User: The target is a GyrI-like domain-containing protein from a Euryarchaeota archaeon.

Target sequence: MMESGREPSLEVNKMVVDFEVTRTPSYIVASILKIGPYREDNLRSEFGELVSWAKKHRVRTGKWIMYEHDGPNSRRPGNQRRWEACLEIRGKAKAEGRIRIKKLPAQTVAHVVFNPNVVSSRIVYHGLGDWIWWRLKYKDFKRAGPTREVYDGDPWTNTKAWSKADVQVLVEK

Starting minibinder sequence: DRVRYVILAVRFRTKAGEIVEYNPPKRFRLPDDEDDEEALEAVEAAEEAWVEEGMALARALQRLL

Folding the sequences together gives this model.
Amino acid sequence: MMESGREPSLEVNKMVVDFEVTRTPSYIVASILKIGPYREDNLRSEFGELVSWAKKHRVRTGKWIMYEHDGPNSRRPGNQRRWEACLEIRGKAKAEGRIRIKKLPAQTVAHVVFNPNVVSSRIVYHGLGDWIWWRLKYKDFKRAGPTREVYDGDPWTNTKAWSKADVQVLVEK
Amino acid sequence: DRVRYVILAVRFRTKAGEIVEYNPPKRFRLPDDEDDEEALEAVEAAEEAWVEEGMALARALQRLL
Repeated sequence: MMESGREPSLEVNKMVVDFEVTRTPSYIVASILKIGPYREDNLRSEFGELVSWAKKHRVRTGKWIMYEHDGPNSRRPGNQRRWEACLEIRGKAKAEGRIRIKKLPAQTVAHVVFNPNVVSSRIVYHGLGDWIWWRLKYKDFKRAGPTREVYDGDPWTNTKAWSKADVQVLVEK
Repeated sequence: DRVRYVILAVRFRTKAGEIVEYNPPKRFRLPDDEDDEEALEAVEAAEEAWVEEGMALARALQRLL
């Protein structure tokens, strides 16, 4: 028999968060744009393609950058939502197939680094949005572009990379 | 003006089976002098008191809902 009486459980987790405005470096990336609805492990196959390409062409890689170009309040239909897998590269490389080479500019972001194993991403995204709306607005900053996540490596296989999720939102004065 | 932003992530299931989730935030102003250990301890104490109040409220809401 199932363990009756154990539900509902109460979960209370404290998250000490240093939301900040910072300047990011620029990145040279190999990228794949994905059009479609969010899927579990979103962009994982796109990053697999990027990694295979990098190995084939002996391209050194760095940060893993994931874009959500259309947020949940976007008027764009779910099957037309835009996501982008961006793998930082070092050295020269040429586009191939749907893989594009481009520069992500240095930009000003509101951001936070957190461990998704400790606190859910949904809570962090909500907190960052709230912080931007209520706290940064009096300093004349506002949201100015998409949200992205930046990792130091493969977040699906490298537990250290996953534990330091850097959620960034473009802001401007 | 350095501030520490703290979020309590609260989640529980009601008697009717609904999930209640809320994320109360609080700002704590950090002392100007980073080496002022007494001031830092006071901030930590205020933070812990707020967390204790939040946990007590969460338990009370869970019993009611």

Every structure and binding outcome here is predicted from a modeled interface, not measured. What does Glu47→Ile do in the binder's helix?

Reply: The mutant is less likely to bind, by the model. Neither version has a reliable placement on the target, so contacts cannot explain why.

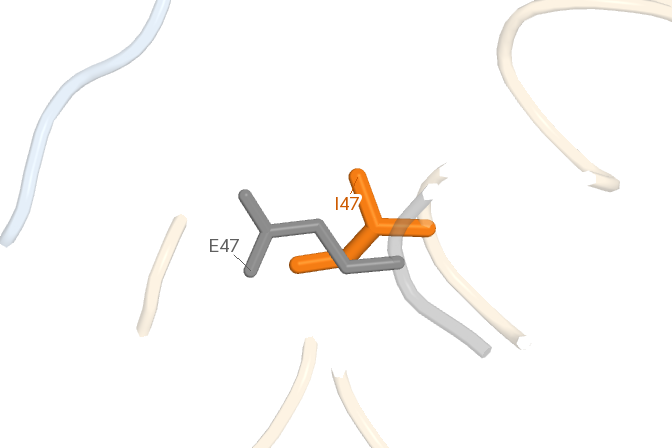
Glu47→Ile is overlaid with the old side chain gray and the new orange, with no target residue (blue in other close-ups) near enough to draw. In every panel, a dashed line is a polar contact in that particular model; the discussion ignores those that don't recur across predictions.

User: What about Val3→Thr in the first strand?

Reply: Predicted binding is about as likely as before. The binder's position remains uncertain, and the starting design stays the parent sequence.

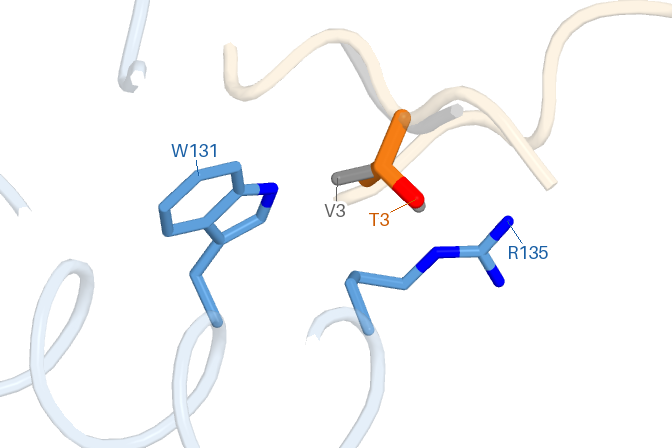
Val3→Thr is overlaid near target Trp131 and Arg135.

User: And Leu8→Lys, further along that strand?

Reply: The model makes binding less likely. A hydrophobic side chain becomes positively charged, but there are no dependable contacts to interpret.

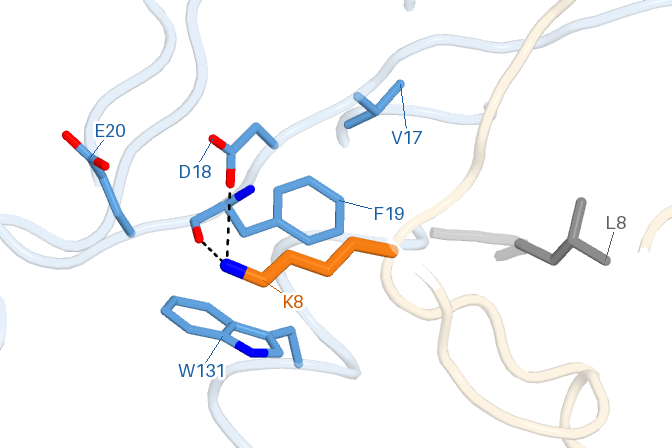
Leu8→Lys is overlaid near target Val17, Asp18, Phe19 and Glu20.

User: How does Ala9→Gly in the first strand fare with Met55→Glu and Gln62→Met in the helix?

Reply: The modeled chance of binding is essentially unchanged. With the pose still unresolved, this says little about those positions.

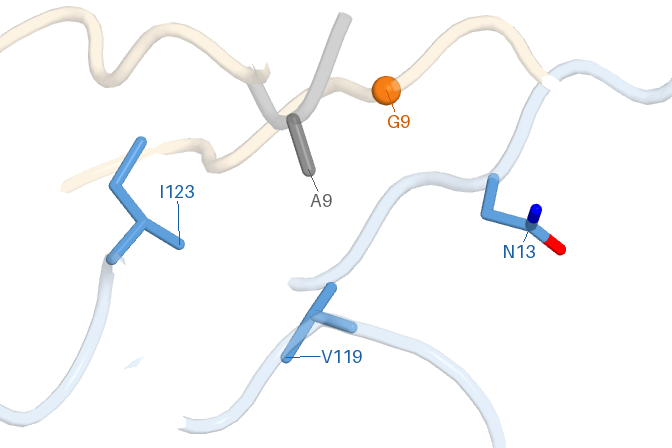
Ala9→Gly appears with target Asn13, Val119 and Ile123.

User: What of Tyr5→Ile, Leu8→Tyr and Arg11→Tyr, all in the first strand?

Reply: Together they lower the predicted likelihood of binding. No clear interface emerges, and no single substitution can be blamed.

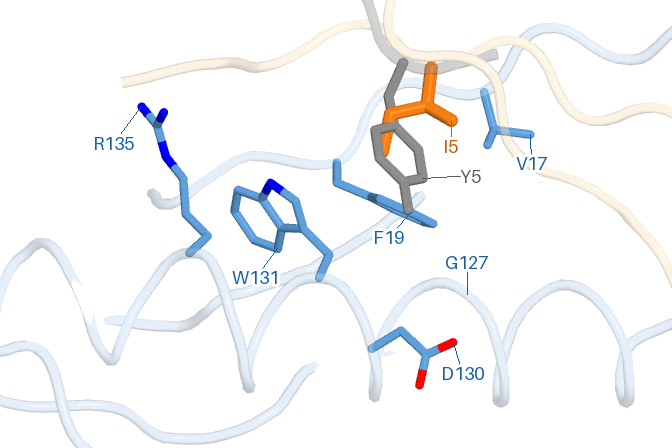
Tyr5→Ile appears with target Val17, Phe19 and Trp131.

User: Suppose that strand takes Ala9→Arg, Arg11→Glu and Phe12→Arg?

Reply: This mutant is less likely to bind, according to the model. The strand gains charged residues and loses an aromatic ring, but without a trustworthy pose the cause stays open.

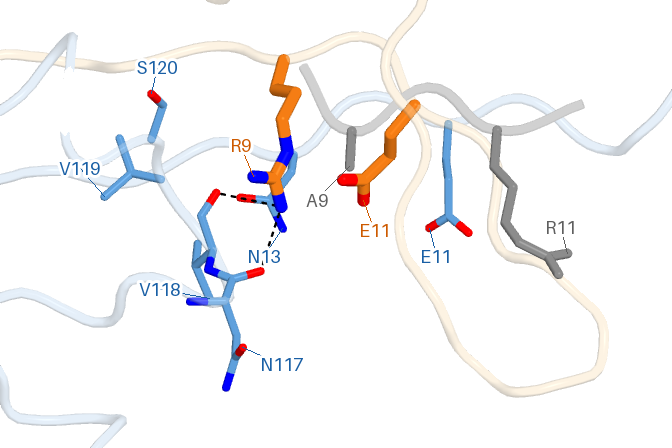
Ala9→Arg and Arg11→Glu are overlaid near target Glu11, Asn13 and Val119.

User: What happens when Val3→Thr, Leu8→Val and Glu47→Ile come together?

Reply: Binding becomes far more likely in the model, and this mutant becomes the parent sequence. A defined pose appears, with the binder's first strand pairing alongside a target strand. Binder Thr3 makes a backbone hydrogen bond with target Phe19, and both rests against and hydrogen-bonds to target Trp131. Binder Val8 lies against target Lys14, which binder Ile47 only grazes.

Threonine and valine are β-branched and suit strands, and threonine adds a hydroxyl. Yet Val3→Thr alone is neutral and Glu47→Ile alone is unfavorable. Leu8→Val is never tested alone, so the gain may come from it or from the combination.

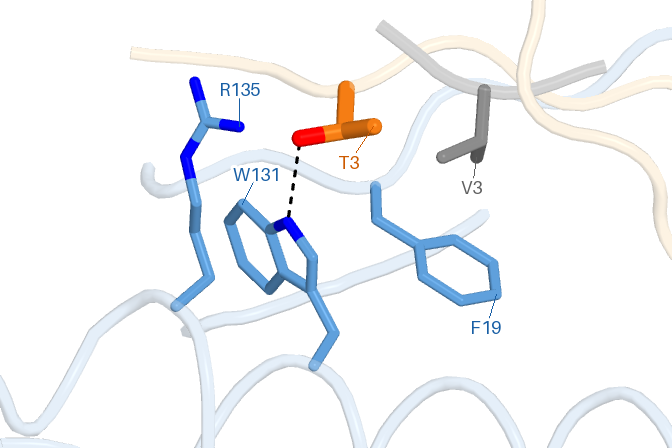
Val3→Thr is overlaid near target Phe19, Trp131 and Arg135.

User: From there, what do Asp1→Ser, Val8→Trp and Ala9→Gly do?

Reply: They leave it far less likely to bind, by the model, and the defined pose disappears. In the parent sequence, terminal Asp1 forms salt bridges with target Arg135 and Lys139, Val8 meets target Lys14, and Ala9 pairs with the backbone of target Asn13. Lost charge, added bulk or a flexible glycine could each unsettle that arrangement.

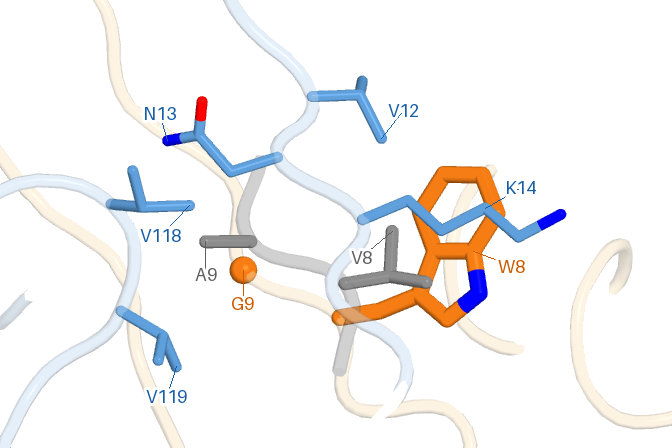
Val8→Trp and Ala9→Gly appear with target Val12, Asn13 and Lys14.

User: How about Tyr5→Ile and Met55→Leu, with Arg27→Ser in the third strand?

Reply: The predicted chance of binding falls sharply. Binder Tyr5 normally pairs with the backbone of target Val17 and leans on target Phe19, while binder Arg27 and Met55 touch target Gly127 and Leu10, respectively. The mutant has no settled pose, perhaps because shorter side chains cover these surfaces poorly.

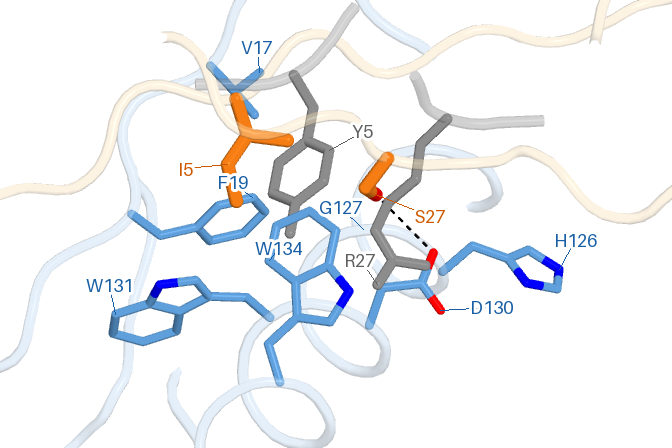
Tyr5→Ile and Arg27→Ser appear with target Val17, Phe19 and Gly127.

User: And Arg2→Phe, Thr3→Trp and Arg27→Glu?

Reply: The model finds binding far less likely and no longer places the binder reliably. Phenylalanine cannot keep the salt bridge from binder loop residue Arg2 to target Asp18. Tryptophan may crowd target Trp131 where Thr3 fits, and the charge beside target Gly127 is reversed. Their effects cannot be separated.

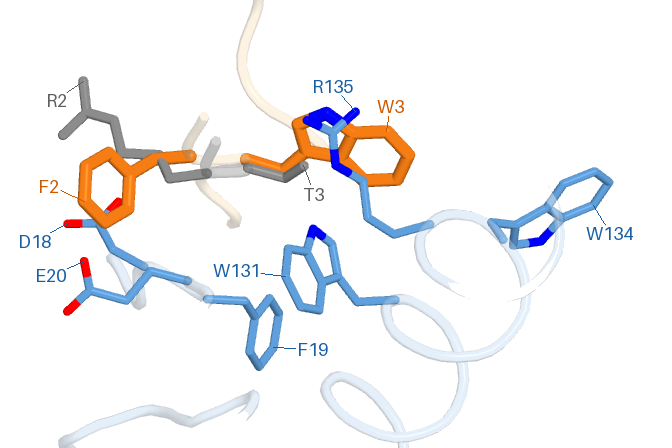
Thr3→Trp and Arg2→Phe appear with target Asp18, Glu20 and Trp131.

User: What comes of Thr3→Met, Ala9→Gln and Arg27→His?

Reply: This mutant is also far less likely to bind in the prediction. The contacts these positions make with target Phe19, Trp131, Asn13 and Gly127 give way to an uncertain pose. Losing threonine's hydroxyl beside target Trp131 is one possible contributor.

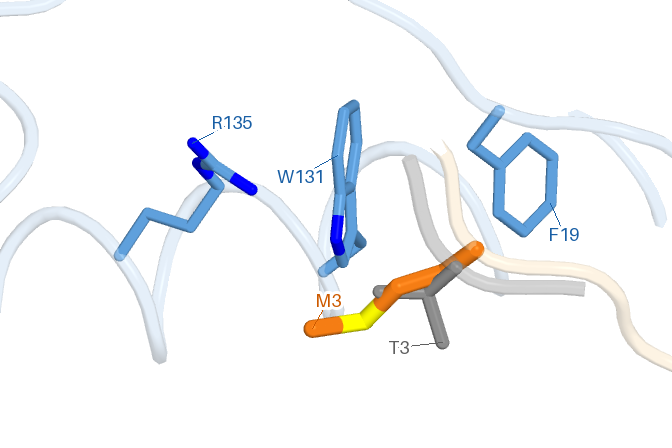
Thr3→Met appears with target Phe19, Trp131 and Arg135.

User: What about Arg4→Ala and Val10→Leu in the first strand, plus Leu30→Pro in a loop?

Reply: Modeled binding becomes much less likely, with no dependable pose. In the parent sequence, Arg4 and Leu30 both touch target Val16, Arg4 forms a salt bridge with target Asp18, and Val10 brushes target Glu11 and Val12. Alanine cannot supply that bridge, and proline may distort the loop.

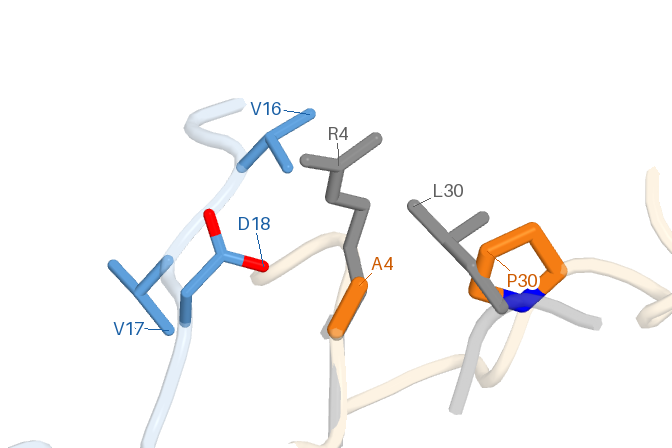
Arg4→Ala and Leu30→Pro appear with target Val16, Val17 and Asp18.

User: What does Arg11→Tyr do alone?

Reply: It makes binding less likely, by the model. The backbone bond to target Glu11 survives, but the hydrogen bond to the backbone of target Val118 goes, while binder Arg27 gains contact with target Ile123. A rigid ring may reach nearby polar partners less easily than a flexible side chain.

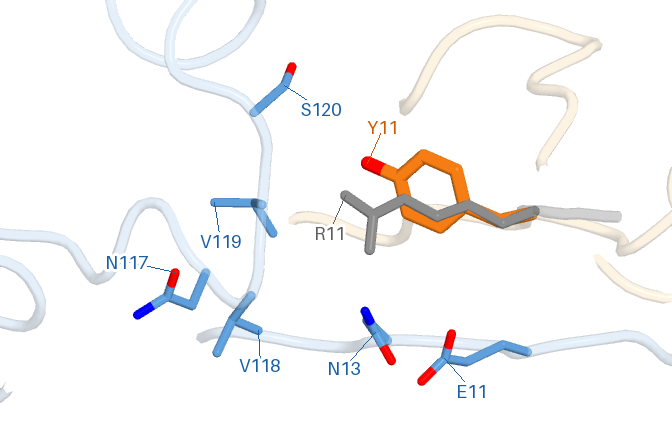
Arg11→Tyr appears with target Glu11, Asn13 and Val118.

User: And Tyr5→Phe, Phe12→Lys and Leu30→Ile?

Reply: The predicted likelihood holds about steady, so the parent sequence stays. Binder Phe5 retains the contacts with target Val17 and Phe19, suggesting the hydroxyl is dispensable, and Ile30 still meets target Val16. Binder Lys12 only skims target Ser9 and Leu10, whereas Phe12 sits against target Pro8 and Leu10.

Elsewhere, binder Arg13 loses its backbone bond to target Ser9. New contacts may compensate: binder Arg11 forms a salt bridge with target Glu11 and a hydrogen bond to target Asn117, and binder Tyr22 reaches target Leu10.

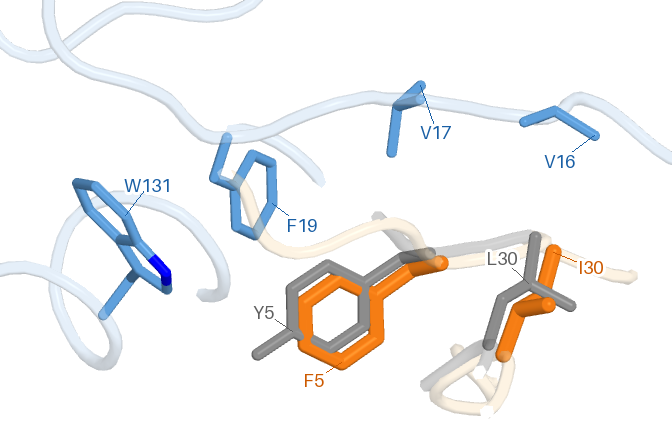
Tyr5→Phe and Leu30→Ile appear with target Val16, Val17 and Phe19.

User: How do Arg2→Tyr, Tyr5→Trp and Arg11→His fare?

Reply: Binding is far less likely by this prediction, and the pose becomes unclear. Tyrosine lacks the charge to pair with target Asp18, tryptophan may be too large beside target Phe19, and histidine may fall short of target Val118. Any of these could contribute.

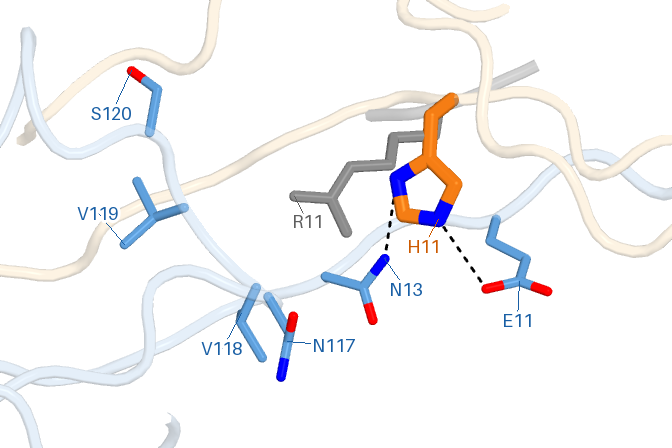
Arg11→His appears with target Glu11, Asn117 and Val118.

User: What about Arg27→Lys by itself?

Reply: The model rates it about equally likely to bind, and it is not kept. Arginine's contact with target Gly127 becomes light contact with target Phe19, Ile123 and Gly127. Either long, positive side chain seems tolerated.

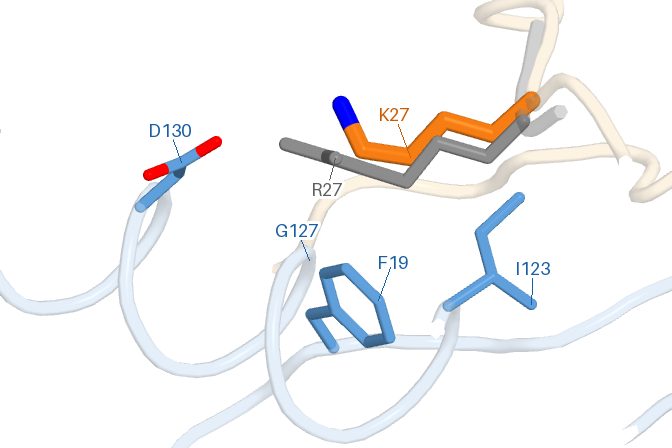
Arg27→Lys appears with target Phe19, Ile123, Gly127 and Asp130.

User: And Arg11→Gln?

Reply: This mutant is more likely to bind, by the model, and becomes the parent sequence. Binder Gln11 keeps the backbone pairing with target Glu11 and trades the hydrogen bond to target Val118 for one to target Asn13. Its flexible amide plausibly suits that polar neighbor. Binder Ala58 also gains contact with target Leu10, and Arg27 with target Ile123, though the latter occurs in the less favorable Tyr11 mutant too.

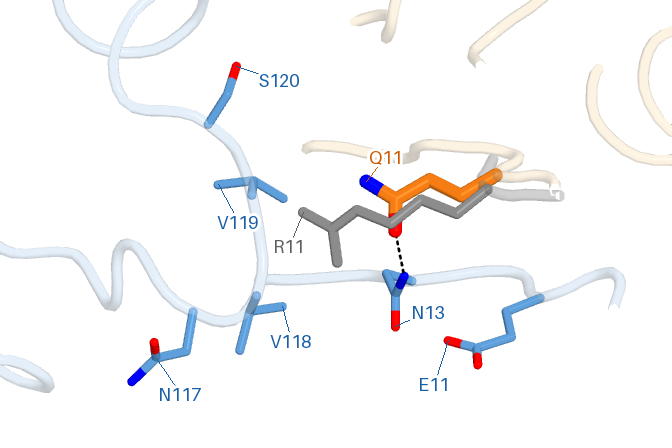
Arg11→Gln appears with target Glu11, Asn13 and Val118.

User: What follows from Gln11→Arg and Arg27→Met, with Asn23→Pro in a loop?

Reply: Predicted binding becomes far more likely, and all three substitutions enter the parent sequence. Binder Arg11 keeps its backbone pairing, gives up the bond to target Asn13, hydrogen-bonds to the backbone of target Asn117 and lies against target Val119. Binder Met27 covers target Phe19, Ile123 and Gly127 as Arg27 does in the Gln11 design, but without the salt bridge to target Asp130. Neither residue at binder position 23 makes a lasting target contact.

Elsewhere, binder Glu21 gains hydrogen bonds to target Ser120, and Met55 meets target Val12. Binder Phe12 loses target Pro8, and Arg13 loses its bonds to target Ser9 and Glu11. Methionine may better suit its largely nonpolar patch, and proline may stiffen the loop, but neither is tested alone.

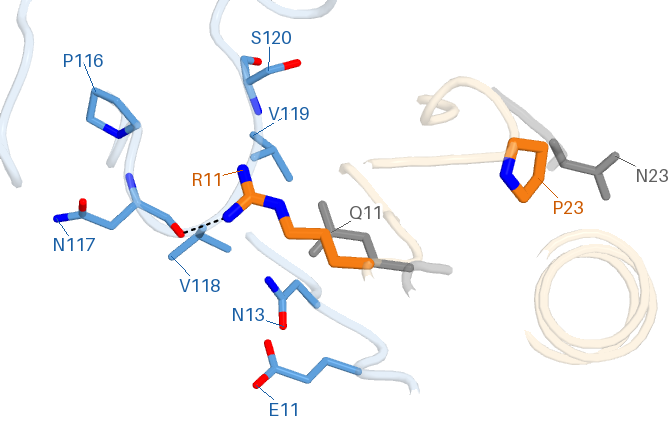
Gln11→Arg and Asn23→Pro appear with target Glu11, Asn117, Val119 and Ser120.

User: What do Arg2→Glu, Arg4→Lys and Arg13→Lys do?

Reply: They leave the modeled chance of binding about the same and are not carried forward. Binder Glu2 still touches target Asp18 and Glu20, but now brings like charges together instead of forming a salt bridge. Binder Lys4 keeps the bridge to target Asp18 and shifts its packing there from target Val16. Binder Lys13 loses faint contacts with target Pro8 and Ser9. The contacts do not explain why the charge reversal costs so little.

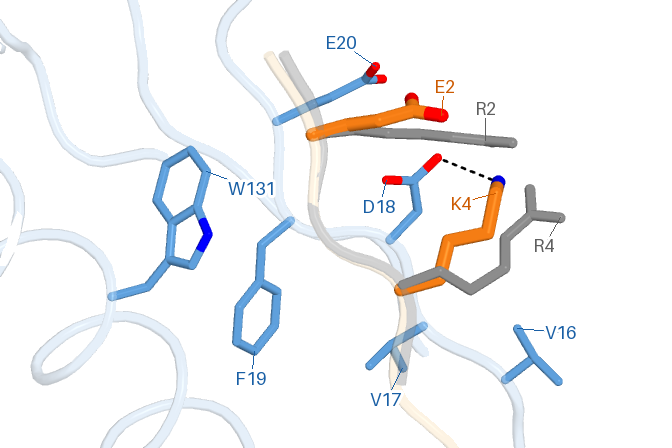
Arg2→Glu and Arg4→Lys appear with target Val16, Asp18 and Glu20.

User: Which design comes out best overall?

Reply: It carries Val3→Thr, Leu8→Val, Asn23→Pro, Arg27→Met and Glu47→Ile. The model gives it a confident interface and rates it far more likely to bind than the start.

Final sequence: DRTRYVIVAVRFRTKAGEIVEYPPPKMFRLPDDEDDEEALEAVEAAIEAWVEEGMALARALQRLL

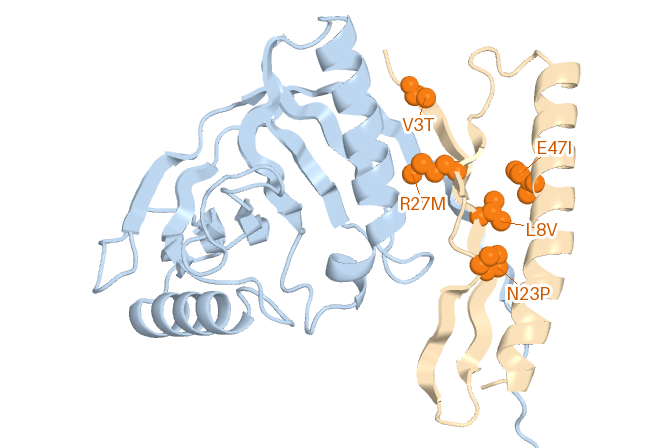
The final complex shows the target in pale blue and the binder in pale orange, with side chains that differ from the start as orange spheres.

User: What does this target want from a binder?

Reply: The predictions favor a paired strand, with binder positions 3, 5, 7, 9 and 11 bonding to the backbones of target Phe19, Val17, Met15, Asn13 and Glu11. Along it, they favor threonine at 3 beside target Trp131, tyrosine or phenylalanine at 5 against target Phe19, and compact valine at 8. Position 4 carries a positive charge for target Asp18, and position 11 does better with flexible, polar glutamine or arginine than with tyrosine.

Around that strand, the favored design covers target Ile123 with nonpolar Ile7, Pro25 and Met27, and bonds to target Ser120 through Glu21. Its helix covers target Leu10 and Val12 with Val51, Met55, Ala58 and Arg59.

The predictions discourage combinations that put bulky residues at binder positions 3 or 8, isoleucine or tryptophan at 5, or alanine at 4 with proline at 30. Those warnings, like both large gains, come from grouped substitutions, so the preferences of individual positions remain inferences.